# Reshaping a minibinder against a Methanoregula phage tail protein

The target is a phage tail protein from Methanoregula sp., possibly a single domain of it. All structures here are computer models, and every effect on binding is predicted rather than measured.

Target sequence: MPTAQRQDPLPAFRFRVEKEGLPIRQVTGVTGLVLESGLSFPATPGTVPPSNPNIVLQRGVTDGTEFWDWVQMTRKDYSLRYDIRIVLMDADGNDVIVWHVVKAYPVRWSGPDLFADTNAVAFETLELGYDHIVWELPDGTPV

Starting binder: SPEEERLLKRLIQLVNEIREVAKKYPPDAPPSQELQAKAARVLEQMINAQQRAIARYQREGAASQ

Structure prediction before any mutation:
Amino acid sequence: MPTAQRQDPLPAFRFRVEKEGLPIRQVTGVTGLVLESGLSFPATPGTVPPSNPNIVLQRGVTDGTEFWDWVQMTRKDYSLRYDIRIVLMDADGNDVIVWHVVKAYPVRWSGPDLFADTNAVAFETLELGYDHIVWELPDGTPV
Amino acid sequence: SPEEERLLKRLIQLVNEIREVAKKYPPDAPPSQELQAKAARVLEQMINAQQRAIARYQREGAASQ
Repeated sequence: MPTAQRQDPLPAFRFRVEKEGLPIRQVTGVTGLVLESGLSFPATPGTVPPSNPNIVLQRGVTDGTEFWDWVQMTRKDYSLRYDIRIVLMDADGNDVIVWHVVKAYPVRWSGPDLFADTNAVAFETLELGYDHIVWELPDGTPV
Repeated sequence: SPEEERLLKRLIQLVNEIREVAKKYPPDAPPSQELQAKAARVLEQMINAQQRAIARYQREGAASQ
């Protein structure tokens, strides 16, 4: 009686996220880590420079409730801000670089996509606004 | 995937360059900002490459049904 198992490929890199030192496990995608300051001058004098985009965290739906809990806390107190660290790791688990996201807050939470195809992994996403991002070396030294 | 590995190596190289430049320049100086912008573009390419690999894997699994 064989049980068929399908193995996913091991990724070359992964992310972990820490909110005020508390890990948010199983983050599978991060977008919006774009630093455009310094090279993003307005083409038209007198305009406001572009702001950095919101960060979007993505993970597969799990029994963890960390995204939901953060959203619920913020609904109770809209002034809540937390620093988070987004850590890029290689396949061996070594830290490569850290983004310290200062004063982050949830803007939008989305549950599984209603239009996902068959066999698609269900995902949840959390869109974050923030004050600014600091790049850090793995030892915490700002760059 | 080999593309992801190549891009990761490039990012690590850029992080090392950022570390060296940070000894001479503050983070908001043009040399530091230029390297950070390059690293951000490589990171975007890495994320896109990983998403493409995942999508391809899922399509091949679905096509076998």

The 65-residue binder lays two helices across the target's strands and loops. On helix 1, Glu4 meets target Phe13, while Leu8, Ile12, Val15, Ile18 and Arg19 meet target Asp90, Val96, Ile97, Val143 and Leu137, respectively. On helix 2, Ala39, Leu43, Met46 and Ile47 cover a hydrophobic stretch that includes target Trp135, Trp99, Leu88 and Phe15, and Gln50 hydrogen-bonds to the backbone of target Phe13.

Each step is compared with the reference, the best design so far. Swaps always refer to the binder.

## Step 1: Y57W

If Y57W goes into the binder, is the complex more or less stable?

Result: About equally stable, by prediction. Tyr57, on helix 2, lies against target Arg6 and Asp8. Tryptophan keeps both and adds Gln7 and Pro9. Elsewhere, binder Ala40 gains target Leu35 and binder Met46 loses target Leu88. Extra ring surface on this mostly polar segment seems to buy little, and the reference stays.

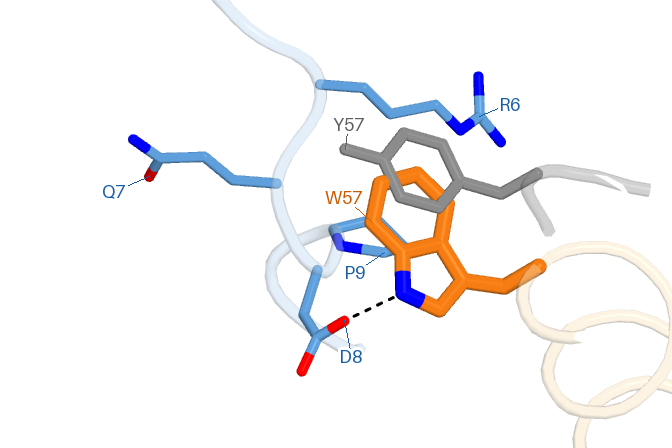
Y57W beside target Arg6, Gln7, Asp8 and Pro9, with the old side chain gray, the new one orange and target residues blue. These views use one predicted model apiece and draw its polar contacts as dashes; the text follows the consensus of the predictions, so the two can differ.

## Step 2: E4K and E34G

Do E4K and E34G strengthen or weaken the complex?

Result: They are predicted to weaken it greatly. Glu4 rests on target Phe13, while Glu34 has no lasting partner. The variant cannot be placed reliably on the target. The charge reversal may disturb helix 1's contact, or glycine may loosen helix 2.

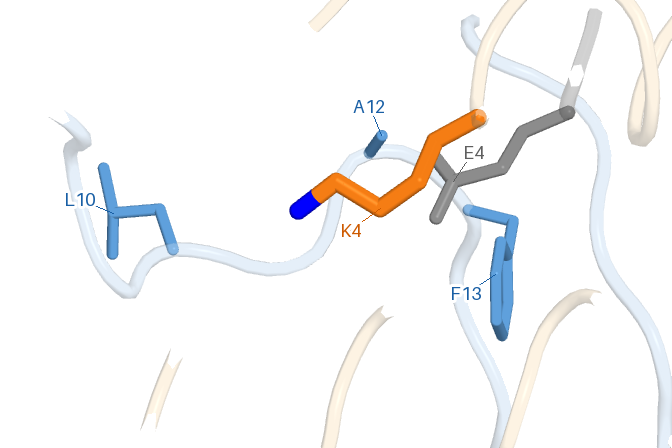
E4K near target Leu10, Ala12 and Phe13.

## Step 3: A40L and M46F

Does the A40L, M46F variant bind less or more avidly than the reference?

Result: Far less avidly, the models suggest. On helix 2, Ala40 grazes target Leu33, Val34 and Trp135, and Met46 fits against target Phe13 and Leu88. No convincing complex forms after the swaps. Both add hydrophobic bulk, so either may crowd the interface.

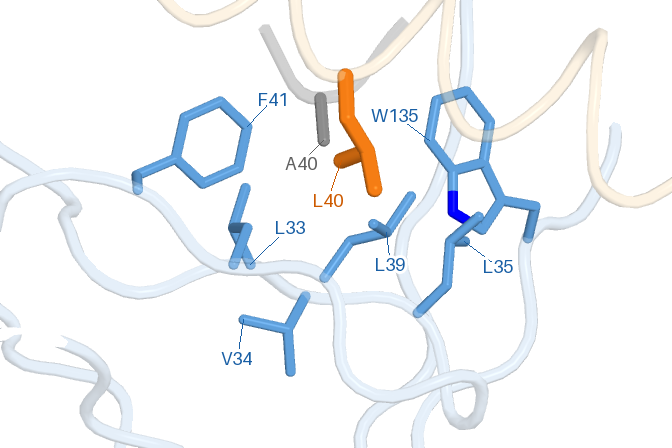
A40L among target Leu33, Val34, Leu35 and Trp135.

## Step 4: L8K and Q33S

With L8K and Q33S, how does the binder fare?

Result: Likely far worse than the reference. Leu8 leans on target Asp90, and Gln33 makes no consistent contact. Lysine could in principle pair with the aspartate, but the variant finds no dependable binding position. Losing leucine's hydrophobic surface is a plausible cause, though Q33S may contribute.

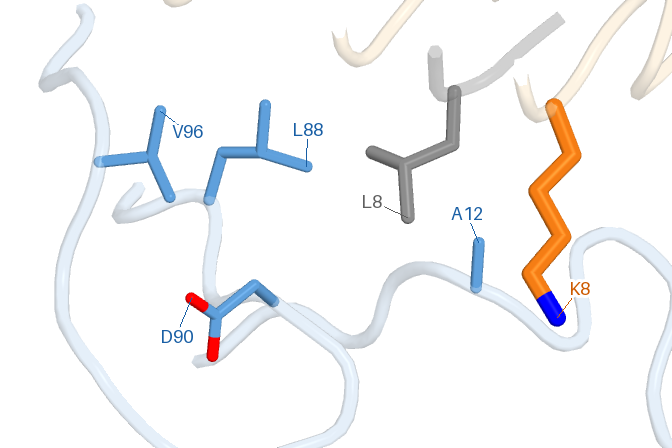
L8K near target Ala12, Leu88, Asp90 and Val96.

## Step 5: E5Y and L43Q

How do E5Y and L43Q affect the binder?

Result: It probably underperforms the reference by a wide margin. Glu5 only brushes target Ala12, whereas Leu43 nestles against target Leu33 and Trp99. The variant's placement is uncertain. A polar amide in that oily patch is the likelier culprit, but the pair cannot be separated.

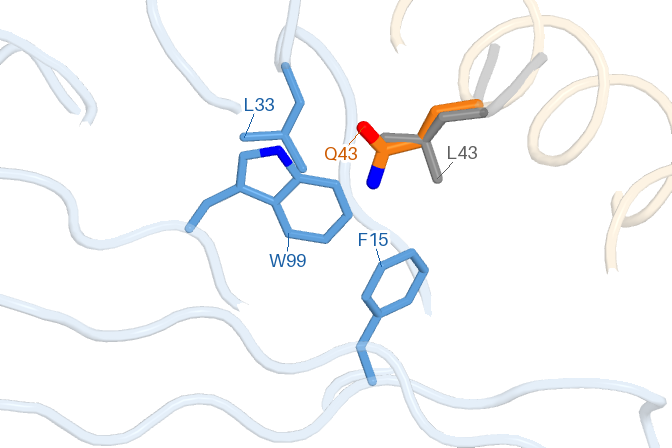
L43Q near target Phe15, Leu33 and Trp99, with the variant laid onto the earlier design's pose.

## Step 6: L8N and I47F

If L8N and I47F go in, is the complex more or less stable?

Result: Less stable, as modeled. Position 8 trades target Asp90 for Phe13. Phe47 keeps isoleucine's contact with target Phe15 and adds Val30 and Leu33, while binder Leu11 and Val15 gain target Leu88 and Val96. However, binder Met46 loses target Leu88, and binder Gln50 loses its backbone hydrogen bond. The new contacts apparently cannot repay those losses or the missing leucine.

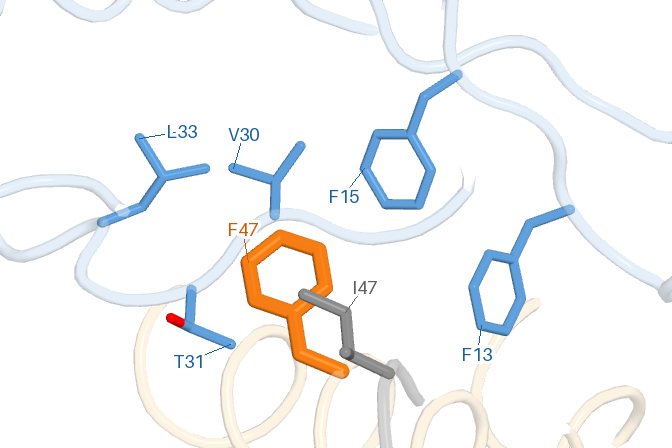
I47F among target Phe13, Phe15, Val30 and Leu33.

## Step 7: M46K

Does M46K strengthen or weaken the complex?

Result: It weakens the predicted complex severely. Met46 lies against target Phe13 and Leu88, and with lysine no trustworthy arrangement emerges. Lysine is similarly long and flexible, so the likely problem is burying its charge among hydrophobic side chains.

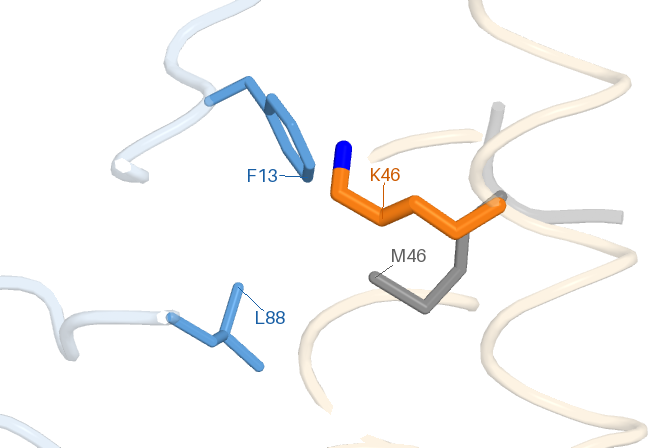
M46K beside target Phe13 and Leu88.

## Step 8: I18L and A37D

Does the I18L, A37D variant bind less or more avidly?

Result: Much less avidly, by prediction. Ile18 on helix 1 touches target Val143, and Ala37 on helix 2 has no regular partner. The variant fails to dock convincingly. Leucine changes the branching at a contact and aspartate is a poor helix former, but this step cannot tell which matters.

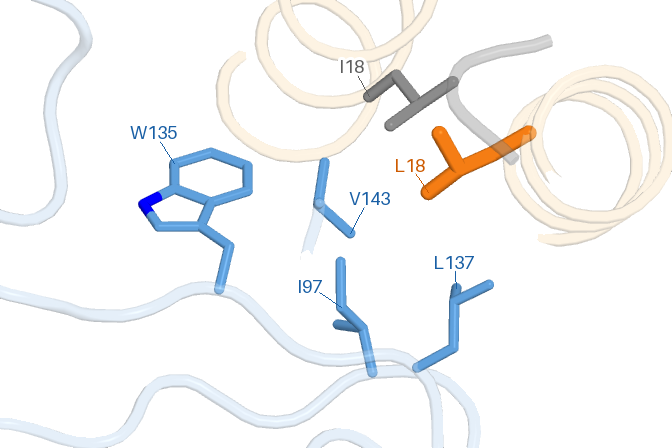
I18L near target Ile97, Trp135, Leu137 and Val143.

## Step 9: E4M

Carrying E4M, how does the binder fare?

Result: Likely worse than the reference. Methionine meets target Phe13 just as glutamate does, while binder Met46 loses target Leu88. That loss also occurs harmlessly in step 1, so the contacts leave this result unexplained. Glutamate's charge may help, since it suits the start of a helix.

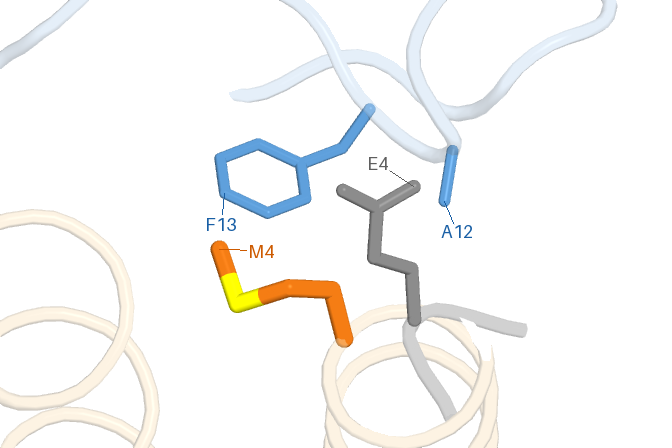
E4M beside target Ala12 and Phe13.

## Step 10: L8Q and A37V

What do L8Q and A37V do to the binder?

Result: It probably underperforms the reference. Gln8 keeps leucine's contact with target Asp90 and adds a hydrogen bond to the backbone of target Ala12. Position 37 still has no steady partner. The bond may not cover the cost of stripping water from an amide, or valine may weaken helix 2.

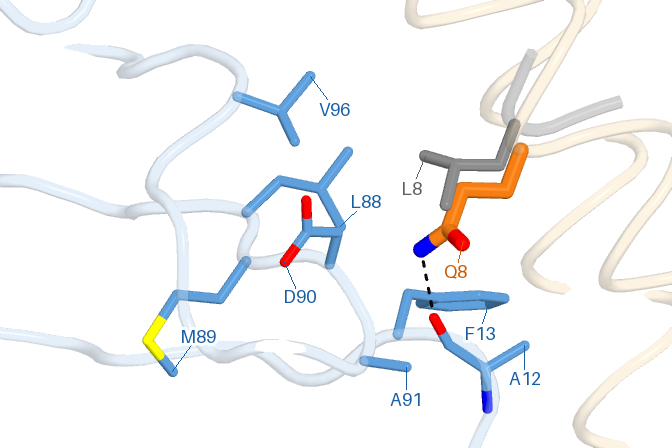
L8Q near target Ala12, Phe13, Asp90 and Val96.

## Step 11: M46R

If M46R goes in, is the complex more or less stable?

Result: Far less stable, according to the models. Arginine replaces the methionine that meets target Phe13 and Leu88, and the binder no longer settles into a credible position. As with lysine, this hydrophobic spot seems to reject a positive charge.

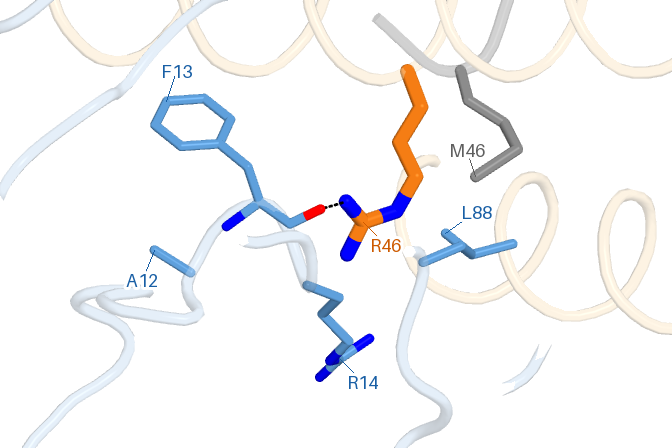
M46R near target Phe13, Arg14 and Leu88.

## Step 12: A39Q

Does A39Q strengthen or weaken the complex?

Result: It is expected to weaken it. Ala39 touches target Trp135; glutamine also reaches Leu35, and the binder shifts. Binder Leu11 gains target Phe13 and Leu88, and Ile12 gains target Asp90. Meanwhile, binder Glu4, Leu8 and Leu43 lose target Phe13, Asp90 and Trp99, respectively. A polar group between hydrophobic residues may force a poorer fit.

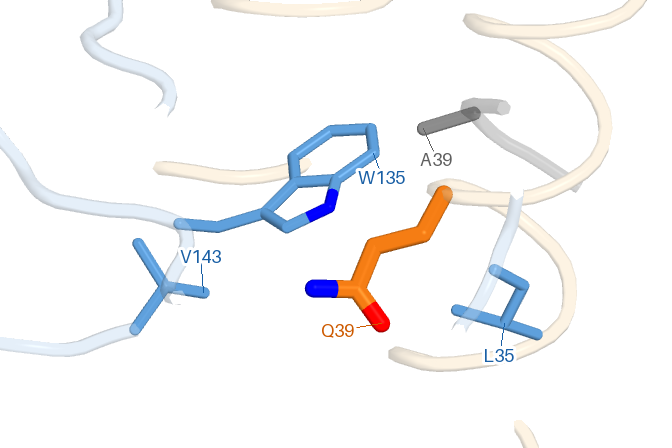
A39Q near target Leu35, Trp135 and Val143.

## Step 13: A37I and Y57N

Does the A37I, Y57N variant bind less or more avidly?

Result: About equally avidly, in the prediction. Position 37 remains without a partner, Asn57 gives up tyrosine's contacts with target Arg6 and Asp8, and binder Ala39 loses target Trp135. Together with step 1, this suggests that the ring at 57 contributes little. The starting design remains the reference.

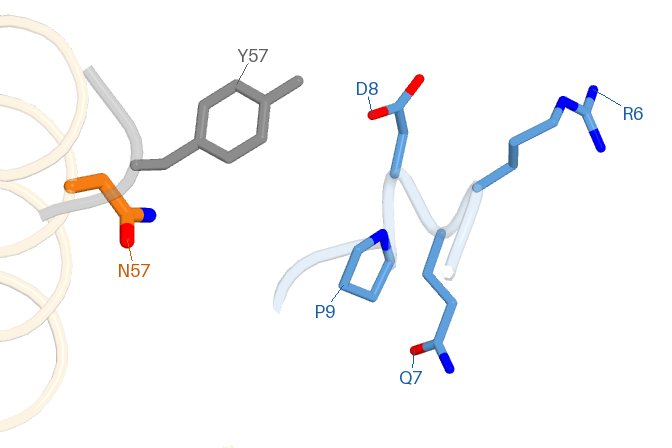
Y57N near target Arg6, Gln7, Asp8 and Pro9.

## Step 14: V21T and A39I

With V21T and A39I, how does the binder fare?

Result: Likely better than the reference. Neither valine nor threonine at 21, on helix 1, holds a target contact. Ile39 keeps alanine's partner, target Trp135, and the binder shifts so that Leu11 gains target Leu88 and Val96, and Val15 gains target Leu137. Isoleucine may suit the tryptophan ring better than alanine or glutamine, though its effect is not isolated. Both swaps enter the new reference.

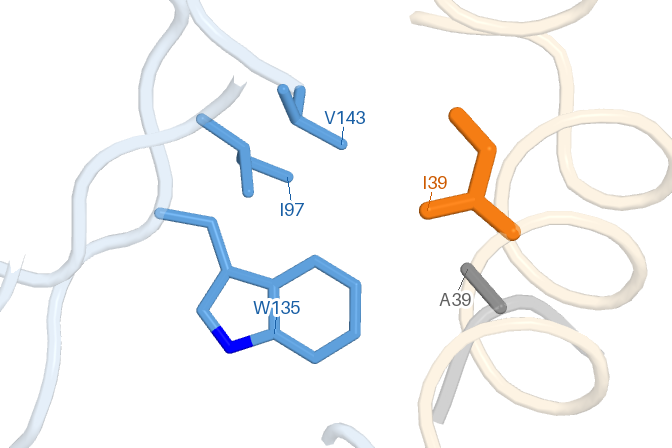
A39I beside target Ile97, Trp135 and Val143.

## Step 15: L8W and L11Y

How do L8W and L11Y affect the binder?

Result: It probably falls far short of the reference. Leu8 sits against target Asp90, and Leu11 against target Leu88 and Val96. With both replaced, no reliable complex appears. Large rings on neighboring turns may prevent helix 1 from lying close to the target.

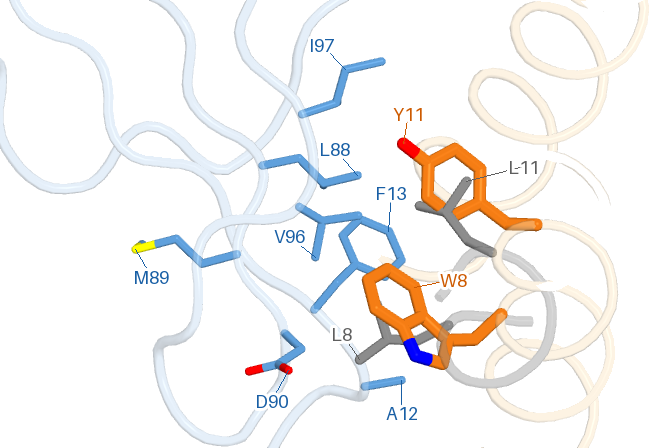
L8W and L11Y near target Phe13, Leu88, Asp90 and Val96.

## Step 16: L11M and T21V

If L11M and T21V go in, is the complex more or less stable?

Result: More stable, by prediction. Met11 keeps target Leu88 but drops Val96, and the restored Val21 has no steady partner. Binder Leu8 gains target Phe13, Val15 moves from target Leu137 to Ile97, and loop residue Pro27 gains target Pro142. Binder Ile18 and Pro31 lose target Leu137 and Val143. Flexible methionine may let helix 1 settle better, or valine may support the fold. This variant becomes the reference, with Ile39 retained.

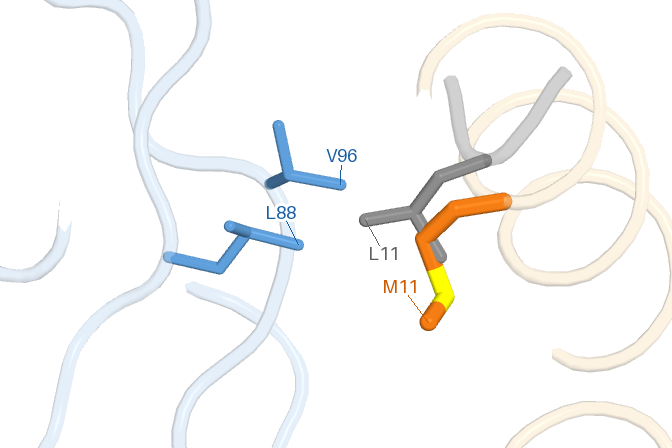
L11M beside target Leu88 and Val96.

## Step 17: Q58M and A62E

Do Q58M and A62E strengthen or weaken the complex?

Result: They do neither, as modeled. Toward the end of helix 2, position 58 trades target Phe123 for Val121. Ala62 skims target Asn119 and Ala120, Glu62 skims only Ala120, and binder Met11 loses target Leu88. This edge of the interface appears tolerant, and the reference is unchanged.

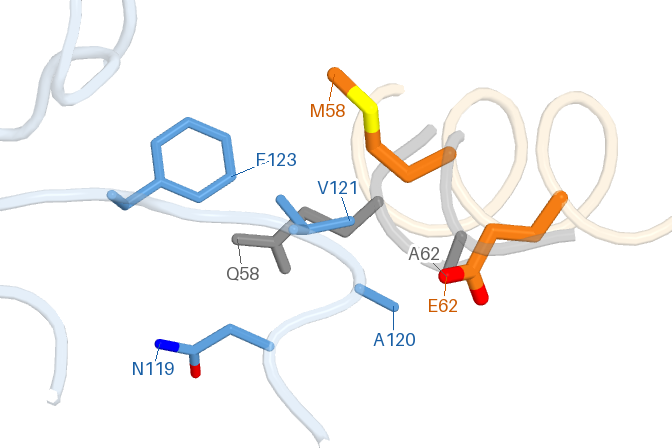
Q58M and A62E near target Asn119, Ala120, Val121 and Phe123.

## Step 18: Q36I

Does the Q36I variant bind less or more avidly?

Result: Far less avidly, the models indicate. In the reference, Gln36 on helix 2 lies against target Trp135 and hydrogen-bonds to the backbone of target Val143. With isoleucine, the binder has no well-supported placement. Isoleucine cannot form that bond, and its branched shape may also fit poorly.

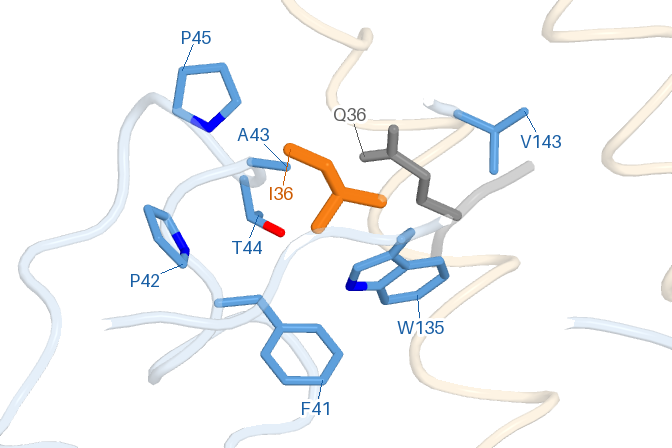
Q36I near target Phe41, Trp135 and Val143, with the variant laid onto the earlier design's pose.

## Step 19: I18L

Carrying I18L, how does the binder fare?

Result: Likely better than the reference. Ile18 presses against target Val143, whereas leucine only grazes Val143 and Trp135, so contacts do not explain the gain. Leucine's stronger helix preference may help. This casts suspicion on A37D in step 8, although the binder has changed since then. I18L is carried forward.

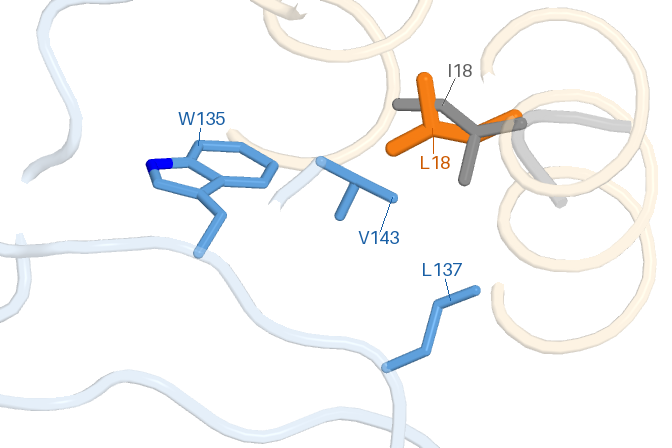
I18L near target Trp135, Leu137 and Val143.

## The final design

The best design overall comes from step 19 and differs from the start by L11M, I18L and A39I. Its interface is modeled with confidence, and it is predicted to bind far better than the starting design.

Final binder: SPEEERLLKRMIQLVNELREVAKKYPPDAPPSQELQAKIARVLEQMINAQQRAIARYQREGAASQ

None of the new side chains is among its main contacts, so they may act by adjusting how the helices sit.

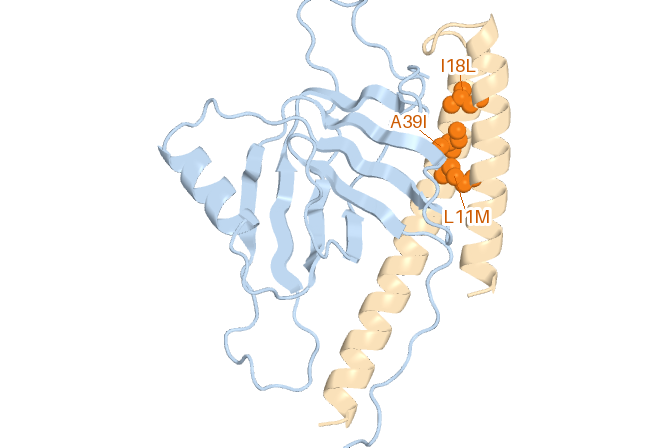
The whole final complex, with the target pale blue, the binder pale orange and side chains that differ from the start as orange spheres.

## What this target wants from a binder

The predictions favor medium-sized hydrophobic side chains at the center of the interface. In the final model, binder Leu8, Met46 and Gln50 gather around target Phe13, and Met46 also meets target Leu88. Binder Leu43 covers target Leu35 and Trp99, Ile47 meets target Thr31 and Leu33, and Val15 meets target Ile97 and Leu137. The favored combination adds methionine at binder position 11, leucine at 18 and isoleucine at 39.

The models also favor keeping binder Glu4 by target Phe13 and binder Gln36 by target Trp135, since a hydrophobic replacement at either lowers predicted binding. Binder positions 57, 58 and 62 appear more forgiving.

The clearest things to avoid are a positive charge at binder position 46 and glutamine at 39. With less certainty, because those swaps come in pairs, the predictions also disfavor polar residues at 8 and 43 and added bulk at 8, 11, 40, 46 and 47. Extra contacts alone do not reliably improve predicted binding to this target.